Nanobody variants against the bacterial RNA-binding protein KhpA

The nanobody covered a surface of KhpA formed by helices, an adjoining loop and the strand near the C-terminus, where hydrophobic side chains and glycines lay among acidic and basic residues. All structures and binding outcomes described here were computed rather than measured.

Target sequence: MKPLLEHMVKALVDHPDEIQVKEVIEGQTLRLQLFVHTDDIGKVIGKQGKTARAIRTVLSAAPSPHKRVQLDIME

Starting nanobody sequence: QLQLVESGGGLVQAGGSMRLSCAASGFSDILRMGWHRQAPGKQRELVAKILEQNIKYDDSVKGRFTISRDNTKNTVYLQMNSLKVEDTAVYYCAARIHIGGRSTDYWGQGTQVTVSS

Predicted complex (target, then binder):
């Protein structure tokens, strides 16, 4: 899940070297905490949140050993 | 014209409650909204911020203050309970906007909160 998220986000941002993904396992939920450069946060969220919604859709459709995968866009 | 308008400040006794509001007008694509405060002789410090689903509080206000946001009104609130004299400060509304491929911060004029013992 982490490499998939990193791959998608690298395509969206101007500062790919600032990308950090932290994985937190909470029971059957994998929580992905995404950190990006402050100027890239808006690019990841997208207008009206459309890009973030698309990223979450891809993550939820991907094969995972966890029952749920959640994405947190961090500051 | 981009504008942040705070309301709700004033004088309250220690142990009391107060609710601050901040309405943002003229903005589009507001990423984060939040509250900062500046006490006399101190630097401006974060109180609370909300970015999408993520909320962060300063440790000194956790459990006492609650930030919430109404995206349909572009309004952020700060419910302050169990107020202490050390909460006395000017409280500033802040908004981070995505414009032209960059993130830019805007600030309100501030509202005074005074907690008397």
């Amino acid at each position: 899940m982490k490499p998939l998220l990193e791959h998608m986000v690298k395509a969206l941002v101007d500062h790919p070297d600032e990308i950090q993904v932290k994985e937190v396992i909470e029971g059957q939920t994998l929580r992905l905490q995404l950190f990006v450069h402050t100027d890239d946060i808006g690019k990841v969220i997208g207008k009206q949140g459309k890009t973030a919604r698309a990223i979450r859709t891809v993550l939820s459709a991907a094969p995972s050993p966890h029952k749920r995968v959640q994405l947190d866009i961090m500051e | 014209q981009l504008q942040l308008v705070e309301s709700g400040g004033g004088l309250v006794q220690a142990g009391g409650s107060m609710r601050l509001s901040c309405a943002a007008s003229g903005f589009s694509d507001i990423l984060r909204m939040g509250w900062h405060r500046q006490a006399p002789g101190k630097q401006r410090e974060l109180v609370a911020k909300i970015l999408e689903q993520n909320i962060k509080y300063d440790d000194s206000v956790k459990g006492r203050f609650t930030i919430s946001r109404d995206n349909t009104k572009n309004t952020v609130y700060l419910q302050m309970n169990s107020l202490k004299v050390e909460d006395t400060a000017v409280y500033y509304c802040a908004a981070r906007i995505h414009i032209g491929g960059r993130s830019t911060d805007y600030w309100g004029q501030g509202t005074q909160v005074t907690v008397s013992s």

Residues were numbered sequentially along each chain, not by an antibody scheme. Each round mutated the template, meaning the best nanobody so far, and was compared with it.

Round 1. If the binder took on L51K in CDR2, its engagement with the target was predicted to be impaired. The leucine had rested against target I41 and E75, whereas the lysine variant could not be placed reliably. A charge beside the hydrophobic target I41 may have cost more than pairing with target E75 could repay. The template was retained.

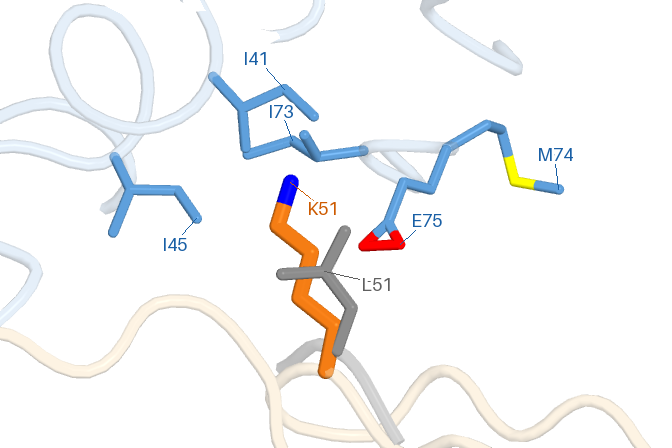
L51K laid onto the earlier pose near target I41, I73 and E75, with the old side chain gray, the new one orange and target residues blue. In every panel, a dashed line is a polar contact in that particular model; the text goes by what most predictions agree on, which may be fewer bonds.

Round 2. As a result of D29F in CDR1, predicted affinity increased greatly. The aspartate had only grazed target K47 and Q48, but the phenylalanine lay across target G42, I45, G46 and K47. Glycines leave the backbone exposed, which probably gave the ring a flat seat beside the isoleucine. Nearby contacts also shifted, with binder L31 replacing L51 against target I41. This variant became the template.

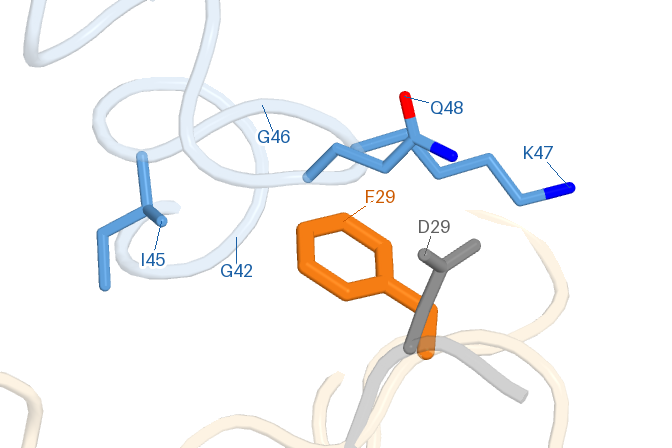
D29F with target G42, I45, G46, K47 and Q48.

Round 3. T104I, when placed in CDR3 of the template, left predicted binding about where it was. Neither threonine nor isoleucine made lasting contact with the target, so the added hydrophobic surface apparently had nothing to cover. The mutation was not kept.

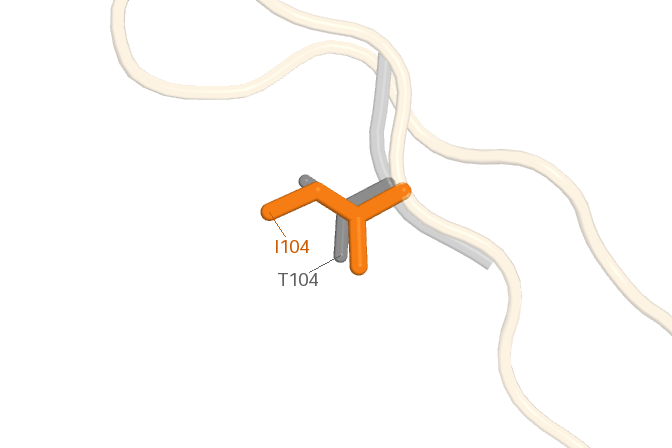
T104I, with no target residue close enough to be drawn.

Round 4. With S28G and L31W in place in CDR1, the binder was predicted to underperform the template by a wide margin. Binder S28 had made no stable contact, while L31 had sat against target I41 and G42. The variant had no dependable binding arrangement. Tryptophan may have been too bulky, or glycine may have loosened the loop. Both were discarded.

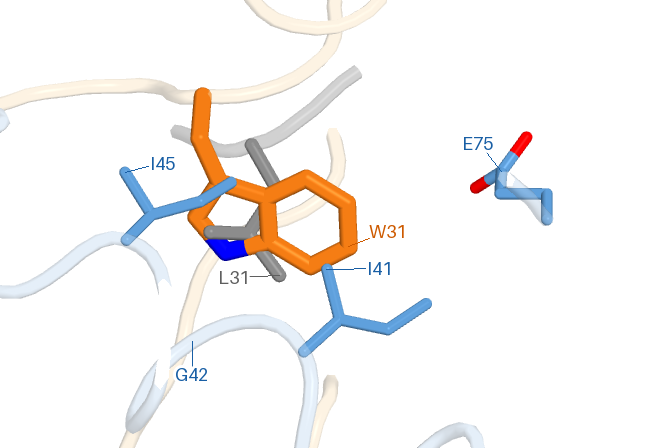
L31W with target I41, G42, I45 and E75.

Round 5. If the binder acquired L51V and N54R in CDR2, its engagement was expected to be severely impaired. Binder L51 had touched target E75, and N54 had leaned on target D72 while hydrogen-bonding to the backbone of target I73. No trustworthy complex emerged for the variant. Valine has less reach than leucine, and arginine may have been too long to preserve the bond to the strand, but their effects were not separated. Neither was kept.

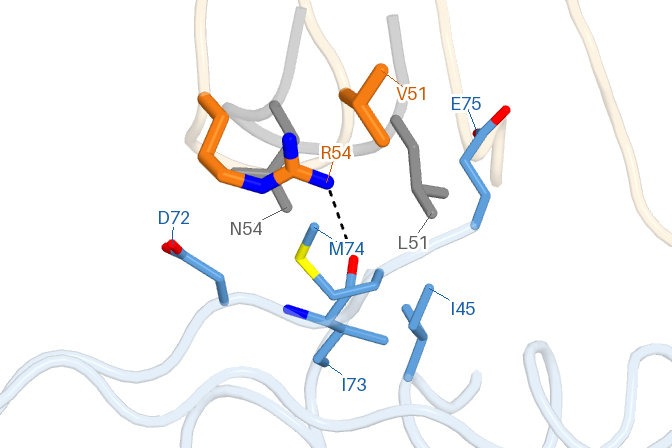
L51V and N54R with target D72, I73, M74 and E75.

Round 6. As a result of F29E in CDR1 and G101N in CDR3, computed affinity decreased. Of the patch that phenylalanine had covered, glutamate reached only target K47. Binder N101 kept the backbone hydrogen bond to target K43, settled against that residue and added a hydrogen bond to target D14. These gains apparently did not offset the missing ring, and the template stood.

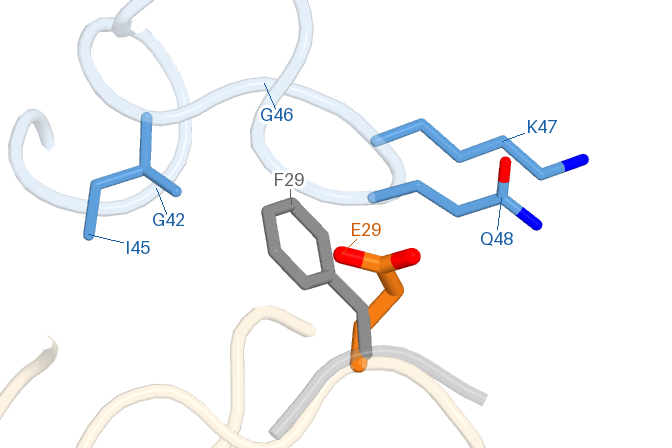
F29E with target G42, I45, G46 and K47.

Round 7. L51P, when placed in the template, shifted predicted binding very unfavorably. Leucine had contacted target E75, but the proline variant's position on the target was uncertain. Proline restricts the backbone and removes an amide hydrogen, so it may have distorted CDR2 as a whole. It was not carried forward.

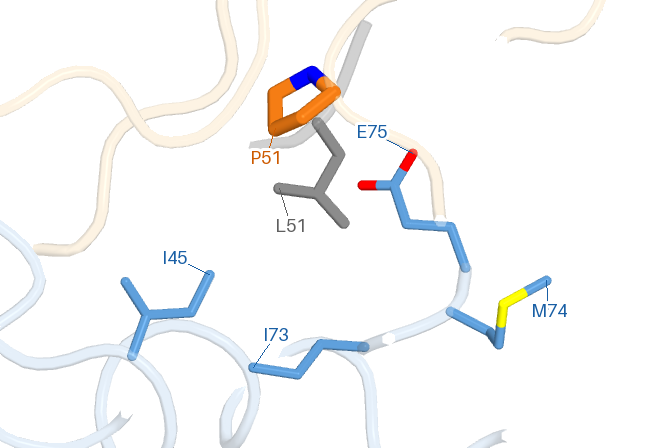
L51P laid onto the earlier pose, with target I45, I73, M74 and E75.

Round 8. With L51F in CDR2 and I97V in CDR3, the binder was predicted to outperform the template. Where leucine had met only target E75, phenylalanine also reached target I41, I45 and I73. Binder position 97 had no persistent contact in either form, and binder R96 moved off target T38. Fuller coverage of the isoleucines between helix and strand was a plausible cause, although an indirect effect of I97V could not be excluded. Both mutations entered the template.

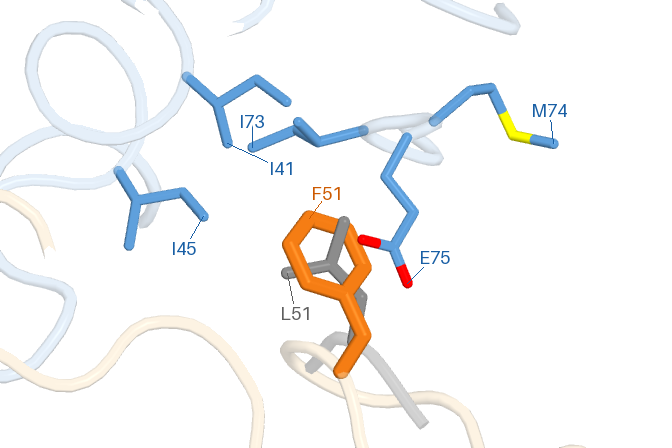
L51F with target I41, I45, I73 and E75.

Round 9. If the binder took on H98Y and S103N in CDR3, its engagement was predicted to be impaired. Tyrosine stayed against target G42 and hydrogen-bonded to target K43 and the backbone of target D39. Asparagine bonded to target T38 but lacked serine's backbone hydrogen bond to target D39. Binder L31 and R102 also lost their close fit against target G42 and D39, respectively, suggesting that the new polar bonds came at the expense of packing. The template was unchanged.

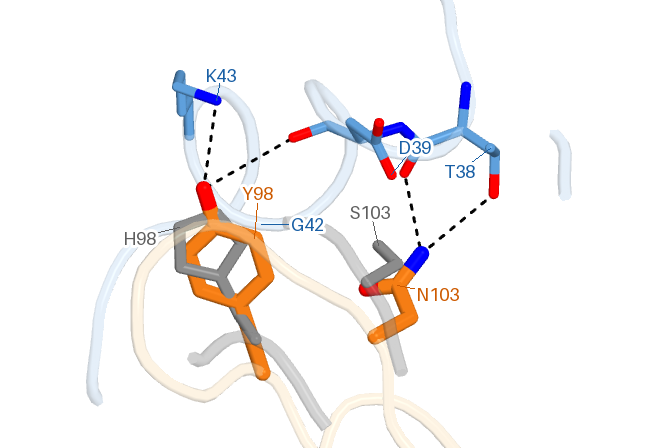
H98Y and S103N with target T38, D39, G42 and K43.

Round 10. As a result of F51L in CDR2 and R96L in CDR3, modelled affinity increased. The restored L51 touched target I41 and E75 but gave up target I45 and I73. Binder position 96 exchanged a salt bridge with target E75 for nonpolar contact with target T38. Arginine may have been dispensable because binder R32 and K49 could also pair with that glutamate, though neither mutation was tested alone. This variant became the template.

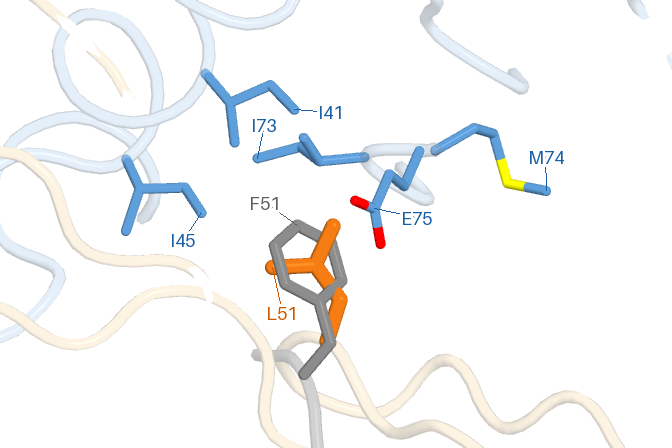
F51L with target I41, I45, I73 and E75.

Round 11. K49T in CDR2 and H98L in CDR3, when placed in the template, shifted predicted binding sharply for the worse. Threonine scarcely reached target E75, with which lysine had formed a salt bridge. Binder residue 98 moved from target G42 and K43 to target G46 and K47, while binder F29 slipped off target G42 and G46. Both the lost charge pair and the displaced ring could have contributed. The mutations were dropped.

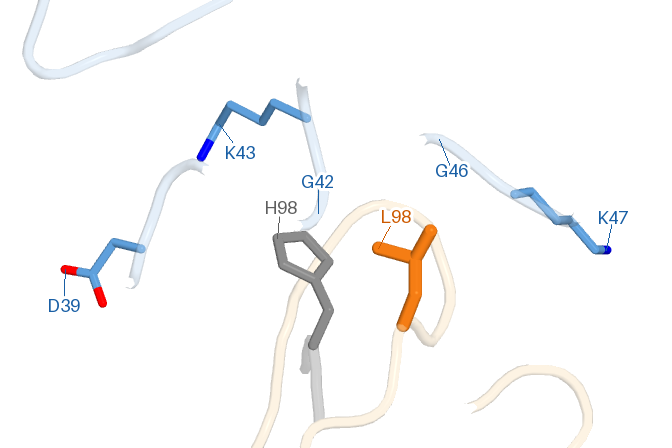
H98L with target G42, K43, G46 and K47.

Round 12. With E52V in place in CDR2, the binder underperformed the template in predicted binding. Valine preserved the contact with target I45 but could not replace glutamate's salt bridge to target R56. Binder F29 also lost target I45, although binder L51 gained target I73. This single mutation suggested that an acid facing the helical arginine was useful, and the template kept E52.

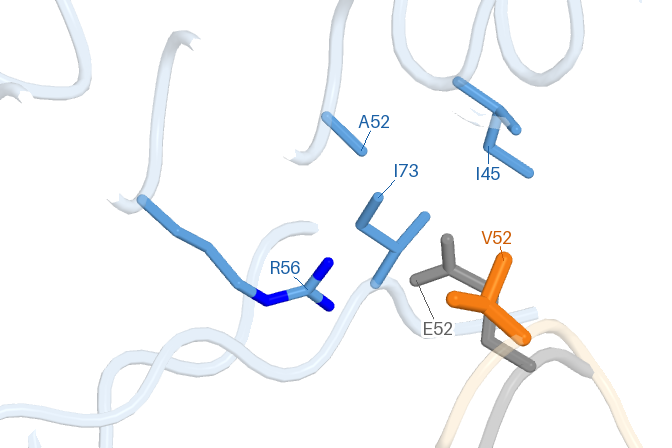
E52V with target I45, A52, R56 and I73.

Round 13. If the binder acquired F29Q and H98L, its engagement was expected to be greatly impaired. Glutamine hydrogen-bonded to the backbone of target G46 and Q48 and still met target K47, but no longer covered target G42 or I45. Binder L98 retained only target G42, and binder G101 lost its backbone bond to target K43. The new hydrogen bonds seemed a poor exchange for two rings lying against the helix. Neither mutation was kept.

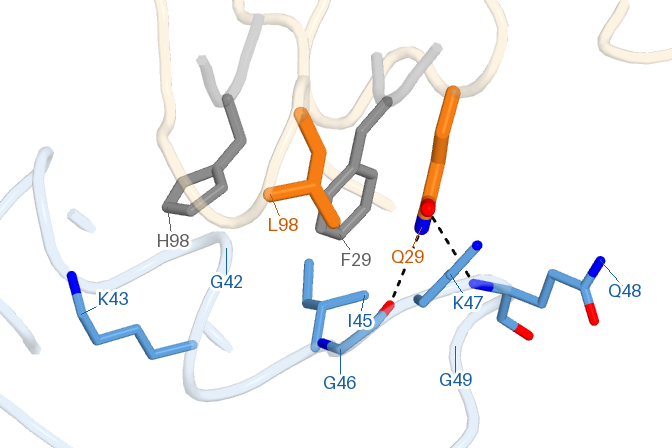
F29Q and H98L with target G42, K43, I45, G46, K47 and Q48.

Round 14. As a result of F29N and E52D, predicted affinity decreased. Asparagine held none of the phenylalanine's contacts. Aspartate maintained the salt bridge to target R56 but, being a methylene shorter than glutamate, no longer lay against target I45. Both changes removed nonpolar contact, so either could have contributed. The template was retained.

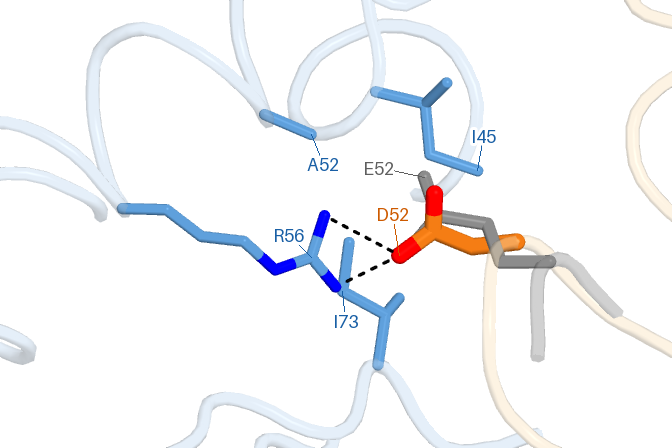
E52D with target I45, A52, R56 and I73.

Round 15. F29D and H98S, when placed in the template, shifted computed binding unfavorably. Aspartate merely brushed target K47, and serine hardly reached target G42. The small polar side chains presumably left bare the surface that both rings had covered. The contacts did not explain why the penalty was milder than in round 13. The pair was discarded.

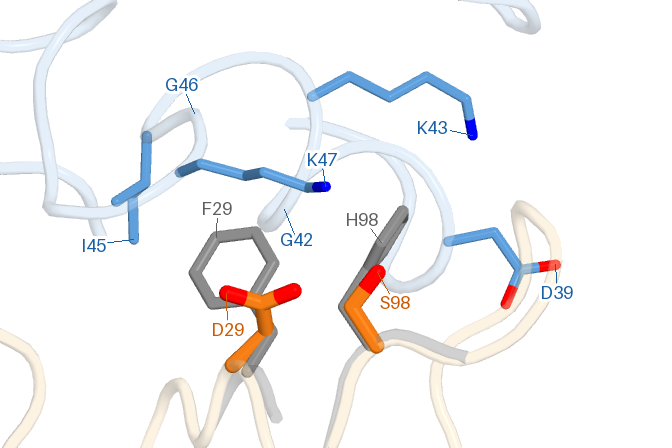
F29D and H98S with target G42, K43, I45, G46 and K47.

Round 16. With R102H in place in CDR3, the binder was predicted to roughly match the template. Histidine remained against target D39 and replaced the salt bridge with a hydrogen bond, while binder G101 lost its backbone bond to target K43. A polar partner for the aspartate appeared sufficient, but the template kept R102.

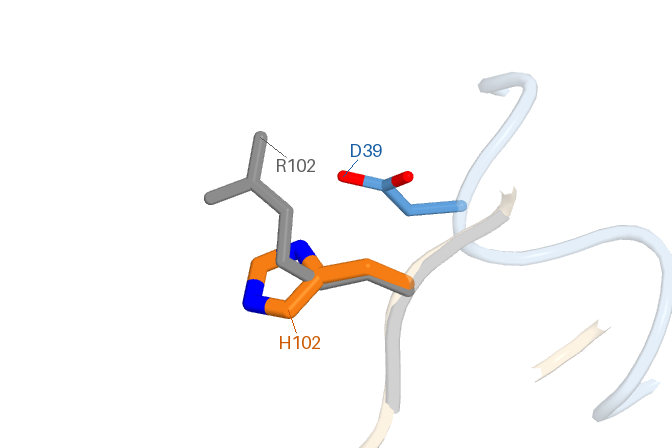
R102H with target D39.

The best design overall was that of round 10, which differed from the start by D29F, R96L and I97V. It was predicted to bind far better than the start, and its interface was modelled with confidence.

Final nanobody sequence: QLQLVESGGGLVQAGGSMRLSCAASGFSFILRMGWHRQAPGKQRELVAKILEQNIKYDDSVKGRFTISRDNTKNTVYLQMNSLKVEDTAVYYCAALVHIGGRSTDYWGQGTQVTVSS

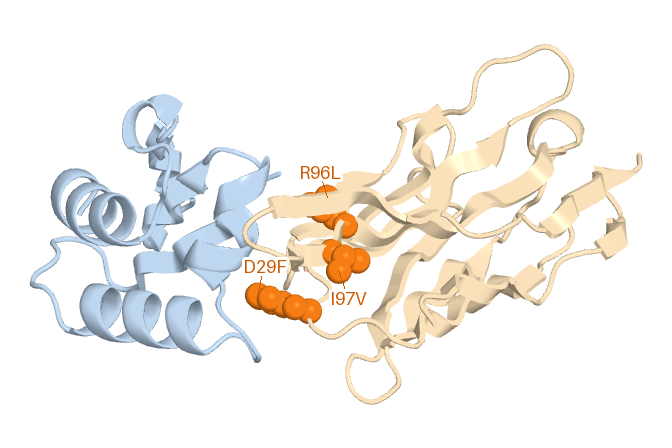
The final complex, with the target pale blue, the binder pale orange and side chains that differ from the start as orange spheres.

The predictions most clearly favored an aromatic ring at binder position 29, lying across target G42, I45, G46 and K47. Every variant that put a polar or acidic residue back there ranked lower, although each carried a second mutation. They also favored glutamate at binder position 52, pairing with target R56 while touching target I45, and a sizeable hydrophobic residue, leucine or phenylalanine, at binder position 51 near target I41.

Support for other positions came from paired mutations or contacts alone. The preferred design placed binder L31 and H98 around target G42, binder L96 against target T38, and the basic binder residues R32 and K49 beside target E75. Its small residues N54, G101 and S103 made backbone-mediated hydrogen bonds to the strand and helix, while its position 102 accepted arginine or histidine opposite target D39. The predictions disfavored lysine or proline at binder position 51 and loss of the acid at 52. Less directly, they argued against extra bulk at 31 or 54, replacing K49 or H98, and trading close packing for additional hydrogen bonds.